# Substitutions in a minibinder against a Chryseobacterium-group N-acetyltransferase

The target is an N-acetyltransferase from the Chryseobacterium group, or possibly one domain of it.

Target sequence: MNGRWTISEEGKNLGKMQYRWLNKSKFDIFSTEVEKEYEGKGYAKNLLNAAVKYARDNRKKISATCSFAKEVFENSAEYNDVYEKN

Starting binder sequence: NREERFAEIYQEFNESGGKMGKDRKLLKKIIKELKELVEESKSKELKKLFKKVEFYFKQEDNEETAKIISKVLDILPLELFPGVKVEHEEED

Predicted starting complex, target first:
């Protein structure tokens, strides 16, 4: 029902991005968390890029209730192939 | 090191926001700093992408230059820091 991407460095958890399927073709990213001491190093964006690659590779669409992902998607046309609002 | 150098570039690029497409001095500084990290990554894909950065910078297309720099910054940590991994876990 849900899934996630995790980002780690040699086994240490740095952050995660969680999603839920809305249907067989579309998932919603609802949470992005990066440990505080690791913020500002692009790790949240790395998680989002993995989600986007997965969606592109599997012909899926993405919605974003998570504020980080929503802001990225809405400020760049680059993601219009996968980003599907509401 | 590399993490600190990357973090400084990443922060500087993101703090510039919309100005990056209009500030050639800032673009030039970012390009110089990024070139070193791209070379250290030994990534063929990043080197190709960075050549596009240099091409559009020479053409004085600051907006396209900044757009491609953003792509370089997205890929670079995964190629530069081999201990960092992103893994996908689906529920059954």

Every structure and every effect on binding described here comes from computation, not experiment.

## Step 1: E15K+H88E

Binder Glu15, in helix 1, has no lasting contact with the target. His88, on the binder's strand, rests against target Trp5 and Tyr54 and hydrogen-bonds to Tyr19.

Predicted binding is reduced, so the starting design remains the reference, the best design so far. The variant cannot be placed reliably on the target. A carboxylate may be poorly suited to the aromatic surroundings of position 88, but the two substitutions cannot be separated.

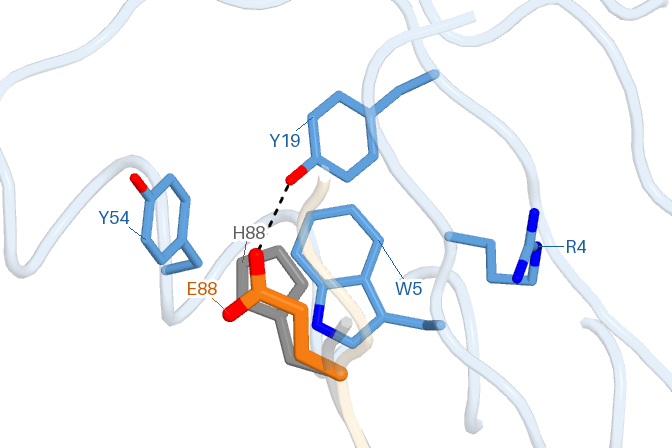
H88E beside target Arg4, Trp5, Tyr19 and Tyr54, with the old side chain gray, the new one orange and target residues blue. These views use one predicted model apiece and draw its polar contacts as dashes; the description keeps to bonds found in a majority of the models.

## Step 2: F6H+E90I

In binder helix 1, Phe6 grazes target Lys41. On the binder's strand, Glu90 hydrogen-bonds to target Tyr19 and Tyr54.

The pair is predicted to be beneficial and enters the reference. His6 hydrogen-bonds to the backbone of target Lys41, which a phenyl ring cannot do. Ile90 gives up both tyrosine bonds and only brushes target Asn2, Gly3 and Tyr19. Elsewhere, binder Ala7 settles against target Lys41 and His88 against Tyr19, while binder Glu89 bonds to target Thr6. Together these gains plausibly outweigh the lost bonds.

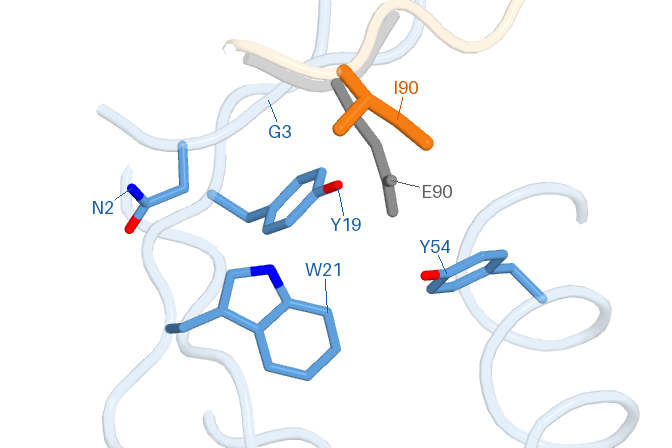
E90I with target Asn2, Gly3, Tyr19, Trp21 and Tyr54.

## Step 3: E91H

Binder Glu91, in the loop after the strand, lies against target Asn2 and shares a backbone hydrogen bond with it.

Predicted binding is essentially unchanged, and the reference keeps Glu91. His91 preserves both interactions and also touches target Gly3. A bond between backbones needs no particular side chain, which may explain the tolerance.

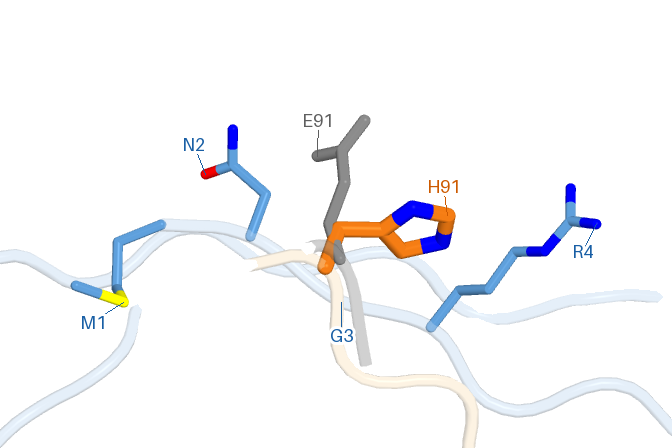
E91H with target Met1, Asn2, Gly3 and Arg4.

## Step 4: A7N+H88L

Binder Ala7 touches target Lys41. Binder His88 sits against target Trp5, Tyr19 and Tyr54, with a hydrogen bond to Tyr19.

The combination is computed to be unfavorable and is dropped. Asn7 still meets Lys41, and Leu88 touches all three rings but cannot make the hydrogen bond. The cost could lie in that lost bond or in fitting a larger, polar residue at position 7.

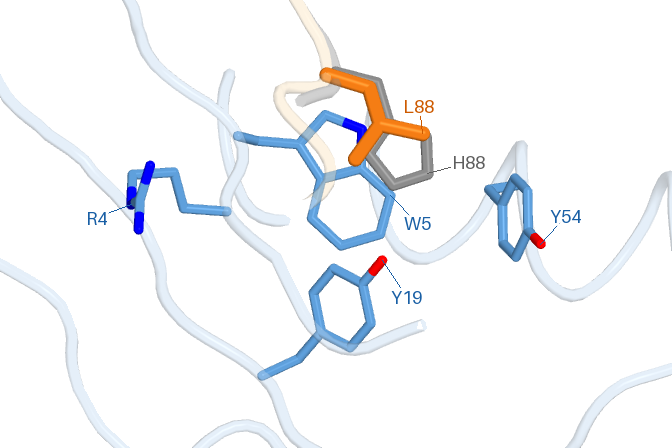
H88L with target Arg4, Trp5, Tyr19 and Tyr54.

## Step 5: K71A+P82F

Lys71, in binder helix 5, makes no consistent target contact. Pro82, in the loop before the binder's strand, lightly touches target Glu9 and Glu10.

These substitutions are predicted to be deleterious, and the reference stands. No dependable complex emerges, so contacts cannot explain the result. One possibility is that the rigid proline helps position the strand.

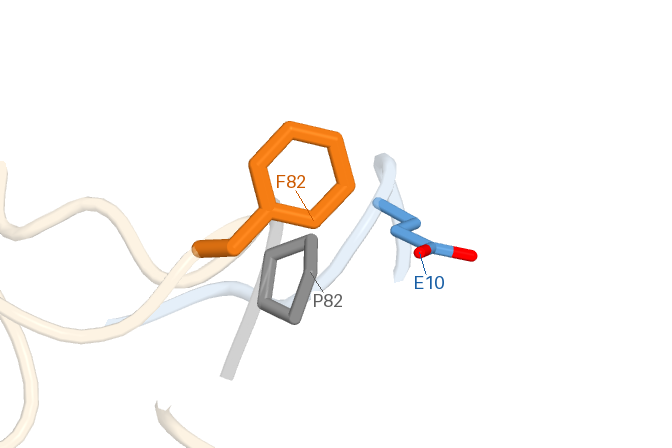
P82F near target Glu10.

## Step 6: G83A+I90Q

Binder loop residue Gly83 forms a backbone hydrogen bond with target Glu10. Binder Ile90 skims target Asn2, Gly3 and Tyr19.

Predicted binding is reduced, and neither substitution is kept. The binder's placement becomes uncertain. Glycine allows backbone angles that alanine disfavors and this loop may need, although Gln90 could equally be responsible.

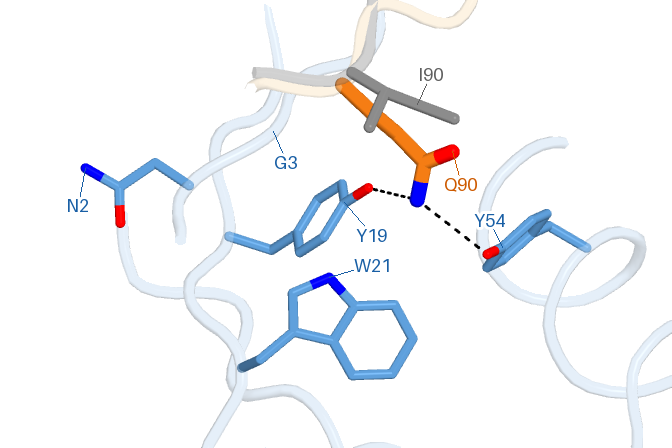
I90Q with target Asn2, Gly3, Tyr19, Trp21 and Tyr54.

## Step 7: A7N+H88V

In the reference, binder Ala7 still contacts target Lys41, and binder His88 meets target Trp5, Tyr54 and its hydrogen-bond partner Tyr19.

This pair is computed to be strongly unfavorable and is discarded. It yields no trustworthy arrangement of the two chains. Because it differs from the step 4 variant only at position 88, valine appears less suitable there than leucine, perhaps because its shorter side chain cannot span the rings.

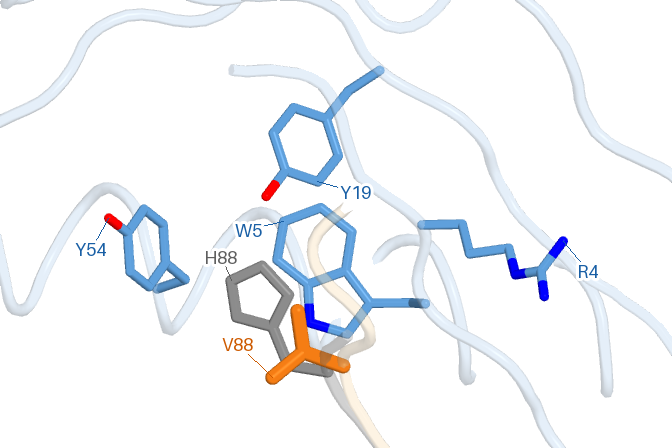
H88V with target Arg4, Trp5, Tyr19 and Tyr54.

## Step 8: E3L+Y10H

Both positions belong to binder helix 1. Glu3 lies near the like charge of target Glu9, and Tyr10 rests on target Gly42.

The change is predicted to be deleterious, leaving the reference as it is. The new contacts cannot be assigned with confidence. Any relief of charge repulsion may be outweighed by an exposed leucine, or by a smaller ring covering the target's glycine less well.

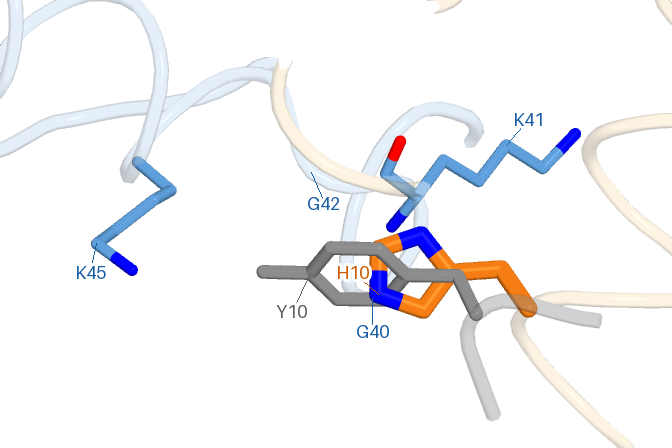
Y10H with target Gly40, Lys41, Gly42 and Lys45.

## Step 9: G18K

Gly18, in binder helix 2, has no persistent contact with the target.

Predicted binding is improved, and Lys18 joins the reference. The lysine has no steady partner on the target either, so contacts do not explain the gain. Lysine favors helices more than glycine does and might steady the binder's own fold.

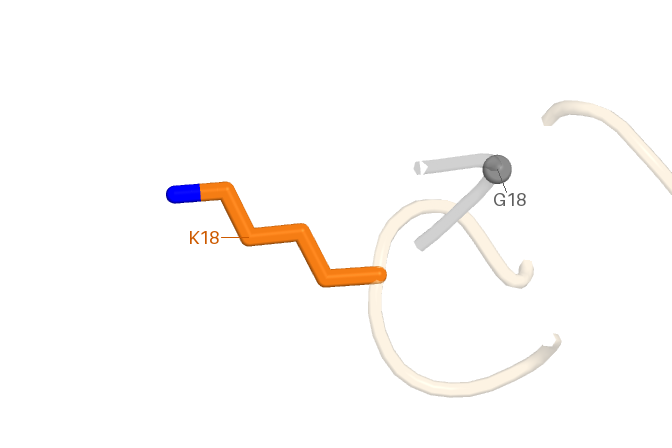
G18K, with the old binder laid onto the new pose and no target residue close enough to draw.

## Step 10: P77F+H88L

Pro77, in binder helix 5, just reaches target Asn46. Binder His88 lies against target Trp5, Tyr19 and Tyr54, hydrogen-bonded to Tyr19.

Predicted binding is greatly improved, and both substitutions pass into the reference. Phe77 nestles against target Gly42, Tyr43 and Asn46, Leu88 keeps the aromatic contacts without the hydrogen bond, and binder Val86 gains target Leu47. Binder Glu3 is no longer close to the like charge of target Glu9. Also lost are a backbone-involving hydrogen bond between binder Asp74 and target Asn46, and the packing of binder Glu89 against target Arg4.

The phenyl ring probably covers surface at the start of the target helix that proline leaves open. H88L also appears in the unfavorable step 4, so its own contribution is unresolved and the gain belongs to the pair.

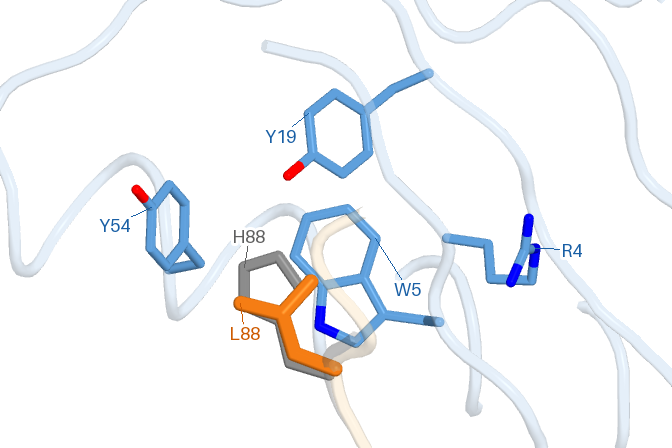
H88L among target Arg4, Trp5, Tyr19 and Tyr54.

## Step 11: D74N+E87R

Asp74, in binder helix 5, forms a salt bridge with target Lys45 and a hydrogen bond with Asn49. On the binder's strand, Glu87 pairs backbone to backbone with target Thr6.

The pair is predicted to be strongly deleterious and is not adopted. No reliable binding geometry remains. Neutral asparagine cannot sustain the salt bridge, and arginine adds positive charge to a strand that passes target Arg4. Either could contribute.

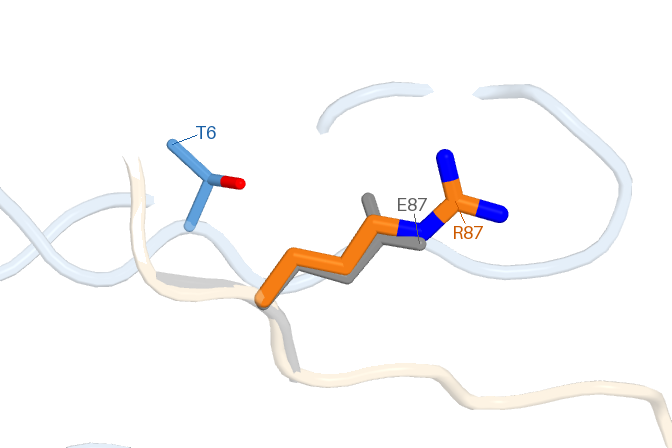
E87R beside target Thr6.

## Step 12: E87T

This time binder Glu87, the backbone partner of target Thr6, is replaced alone.

The substitution is predicted to be neutral, so Glu87 stays. Thr87 retains the backbone bond, while binder Glu91 gains contact with target Gly3 and binder Val86 loses target Leu47. Threonine suits strands, and preserving the pairing seems to be enough here.

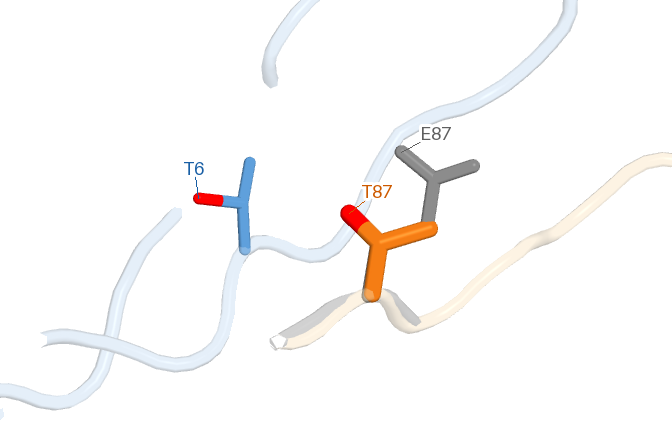
E87T beside target Thr6.

## Step 13: V86T+E87T

On the binder's strand, Val86 fits among target Trp5, Ile7, Asn46, Leu47 and Ala50. Its neighbor Glu87 pairs with target Thr6.

Predicted binding is about the same, and the reference holds. Thr87 keeps the backbone bond, but Thr86 contacts only Ile7. The thinner contacts do not account for the neutral result, though threonine's valine-like shape may help maintain the strand.

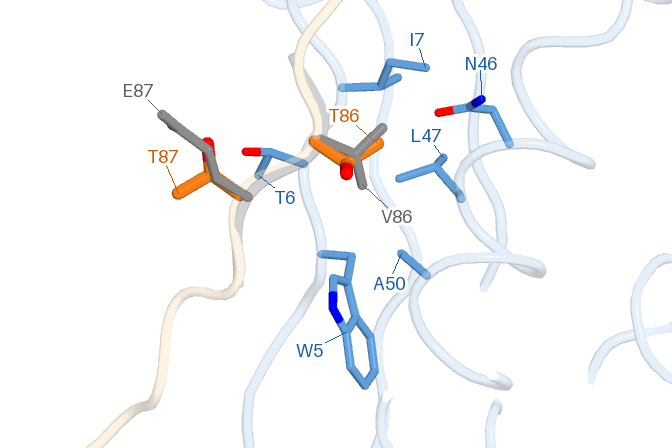
V86T+E87T with target Trp5, Thr6, Ile7, Asn46, Leu47 and Ala50.

## Step 14: E91D

In the current reference, binder Glu91 touches target Asn2 and Arg4, with a backbone bond to the former and a salt bridge to the latter.

Shortening the side chain is computed to be neutral, and the change is not carried forward. Asp91 loses the packing against Arg4 but keeps the salt bridge and both Asn2 interactions. Glutamate's extra methylene apparently adds little.

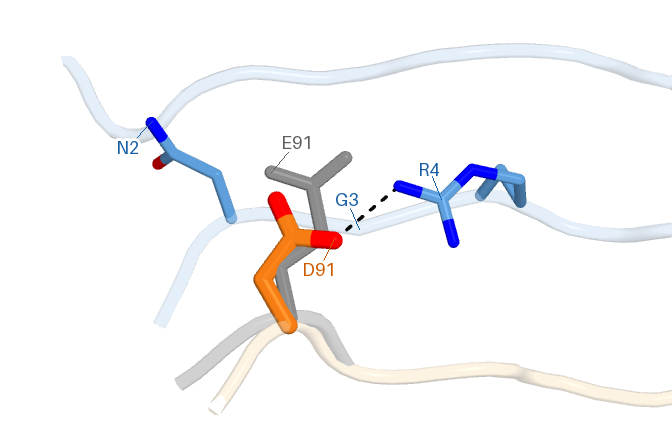
E91D with target Asn2, Gly3 and Arg4.

## Step 15: E87T+E89V

Binder Glu87 and Glu89 pair with the backbones of target Thr6 and Arg4, respectively. Glu89 also makes a salt bridge to Arg4 and a hydrogen bond to Thr6.

Predicted binding is effectively unchanged, so both glutamates remain. The backbone bonds survive, Val89 trades the other polar interactions for packing against Arg4, and Thr87 adds a hydrogen bond to Thr6. Binder Val86 loses target Leu47. The gains may offset the losses, or backbone pairing may simply matter most.

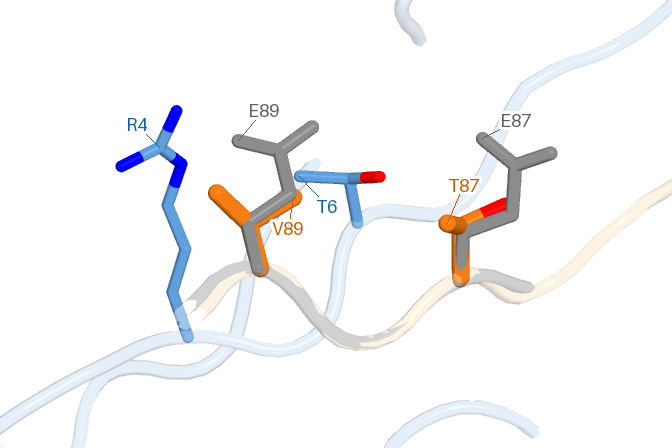
E87T+E89V with target Arg4 and Thr6.

## Step 16: E89D

Binder Glu89, with its backbone bond and salt bridge to target Arg4 and its hydrogen bond to Thr6, becomes the shorter acid.

The effect is predicted to be neutral, and the reference is retained. Asp89 keeps only the backbone bond, while binder Glu91 picks up target Gly3. Together with step 15, this suggests that the salt bridge from position 89 is dispensable.

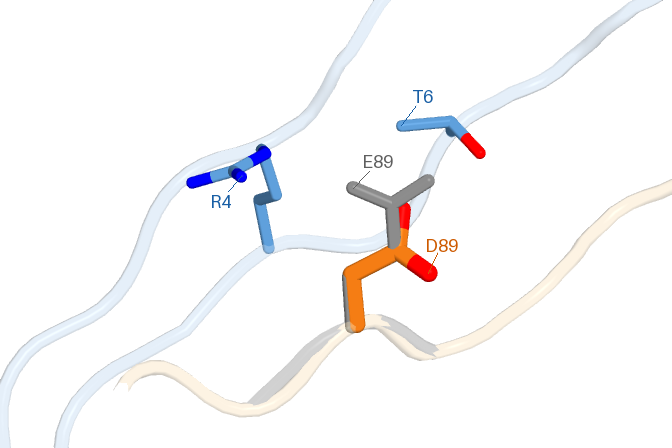
E89D with target Arg4 and Thr6.

## Step 17: F77Y

Binder Phe77 lies against target Gly42, Tyr43 and Asn46. Tyrosine adds a hydroxyl at the tip of the ring.

Predicted binding is sharply reduced, and Phe77 stays. The variant has no well-defined position on the target. The site may lack room for the hydroxyl, or may bury it without a hydrogen-bond partner.

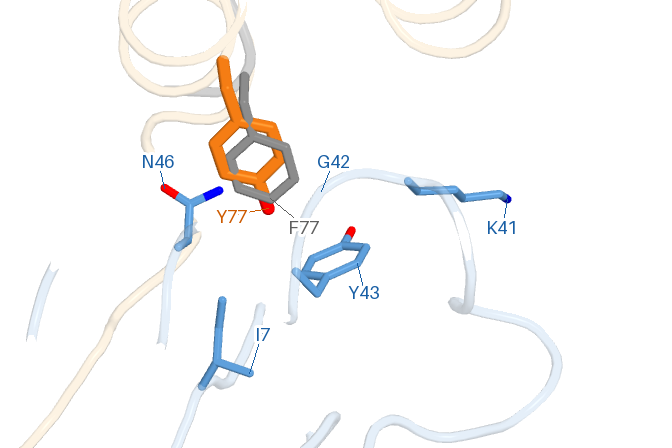
F77Y with target Ile7, Lys41, Gly42, Tyr43 and Asn46.

## Step 18: V86T

Binder Val86, which contacts target Trp5, Ile7, Asn46, Leu47 and Ala50, exchanges one methyl group for a hydroxyl.

This substitution is computed to be neutral, and the reference keeps valine. Thr86 touches Trp5 and Leu47 and hydrogen-bonds to Asn46. That bond is absent in the equally neutral step 13, so the shared branched shape is the likelier reason for the tolerance.

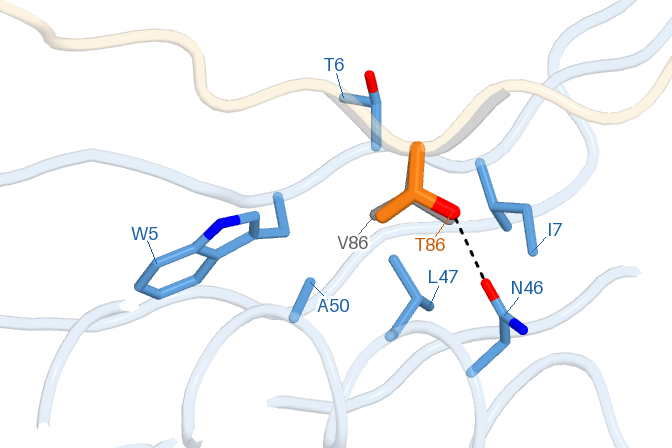
V86T with target Trp5, Thr6, Ile7, Asn46, Leu47 and Ala50.

## The final design

The best design is the reference from step 10, carrying F6H+G18K+P77F+H88L+E90I. Its predicted binding is greatly improved over the start, and its interface is modelled with confidence.

Final binder sequence: NREERHAEIYQEFNESGKKMGKDRKLLKKIIKELKELVEESKSKELKKLFKKVEFYFKQEDNEETAKIISKVLDILFLELFPGVKVELEIED

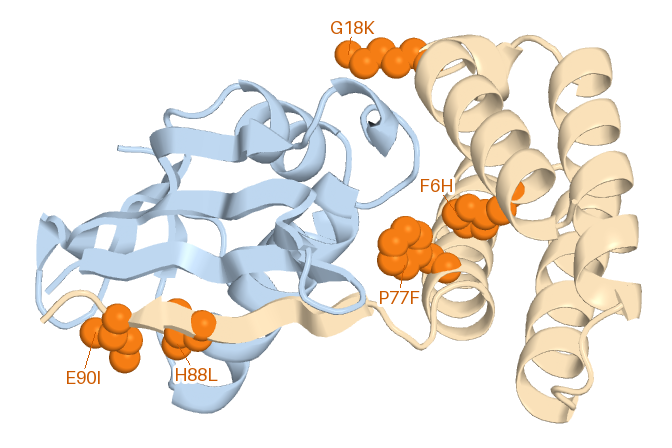
The whole final complex, with the target pale blue, the binder pale orange and side chains that differ from the start as orange spheres.

## What this target wants from a binder

The predictions favor a binder whose residues 85, 87, 89 and 91 pair with the backbones of target Ser8, Thr6, Arg4 and Asn2. With that pairing intact, threonine at 87, valine or aspartate at 89, and histidine or aspartate at 91 are all tolerated.

The intervening binder side chains supply packing. Val84 meets target Ile7 and Glu9, and position 86 accepts a small branched residue, valine or threonine. Histidine or leucine at 88 reaches target Trp5, Tyr19 and Tyr54, whereas glutamate and valine appear there only in unfavorable pairs.

Along the target helix, the predictions favor phenylalanine at binder position 77, and tyrosine there is the clearest single substitution to avoid. Binder Asp74, opposite target Lys45, is prudent to keep, as are Ala7 and Tyr10 against the target's Gly40–Gly42 loop and the binder's own Pro82–Gly83 loop, although each is changed only alongside another substitution.

Binder His6 and Ile90 are favored as a pair. In the final model Ile90 touches target Met1, while His6 is not among the interface contacts. Away from the interface, the predictions favor lysine over glycine at binder position 18, possibly because it supports the fold.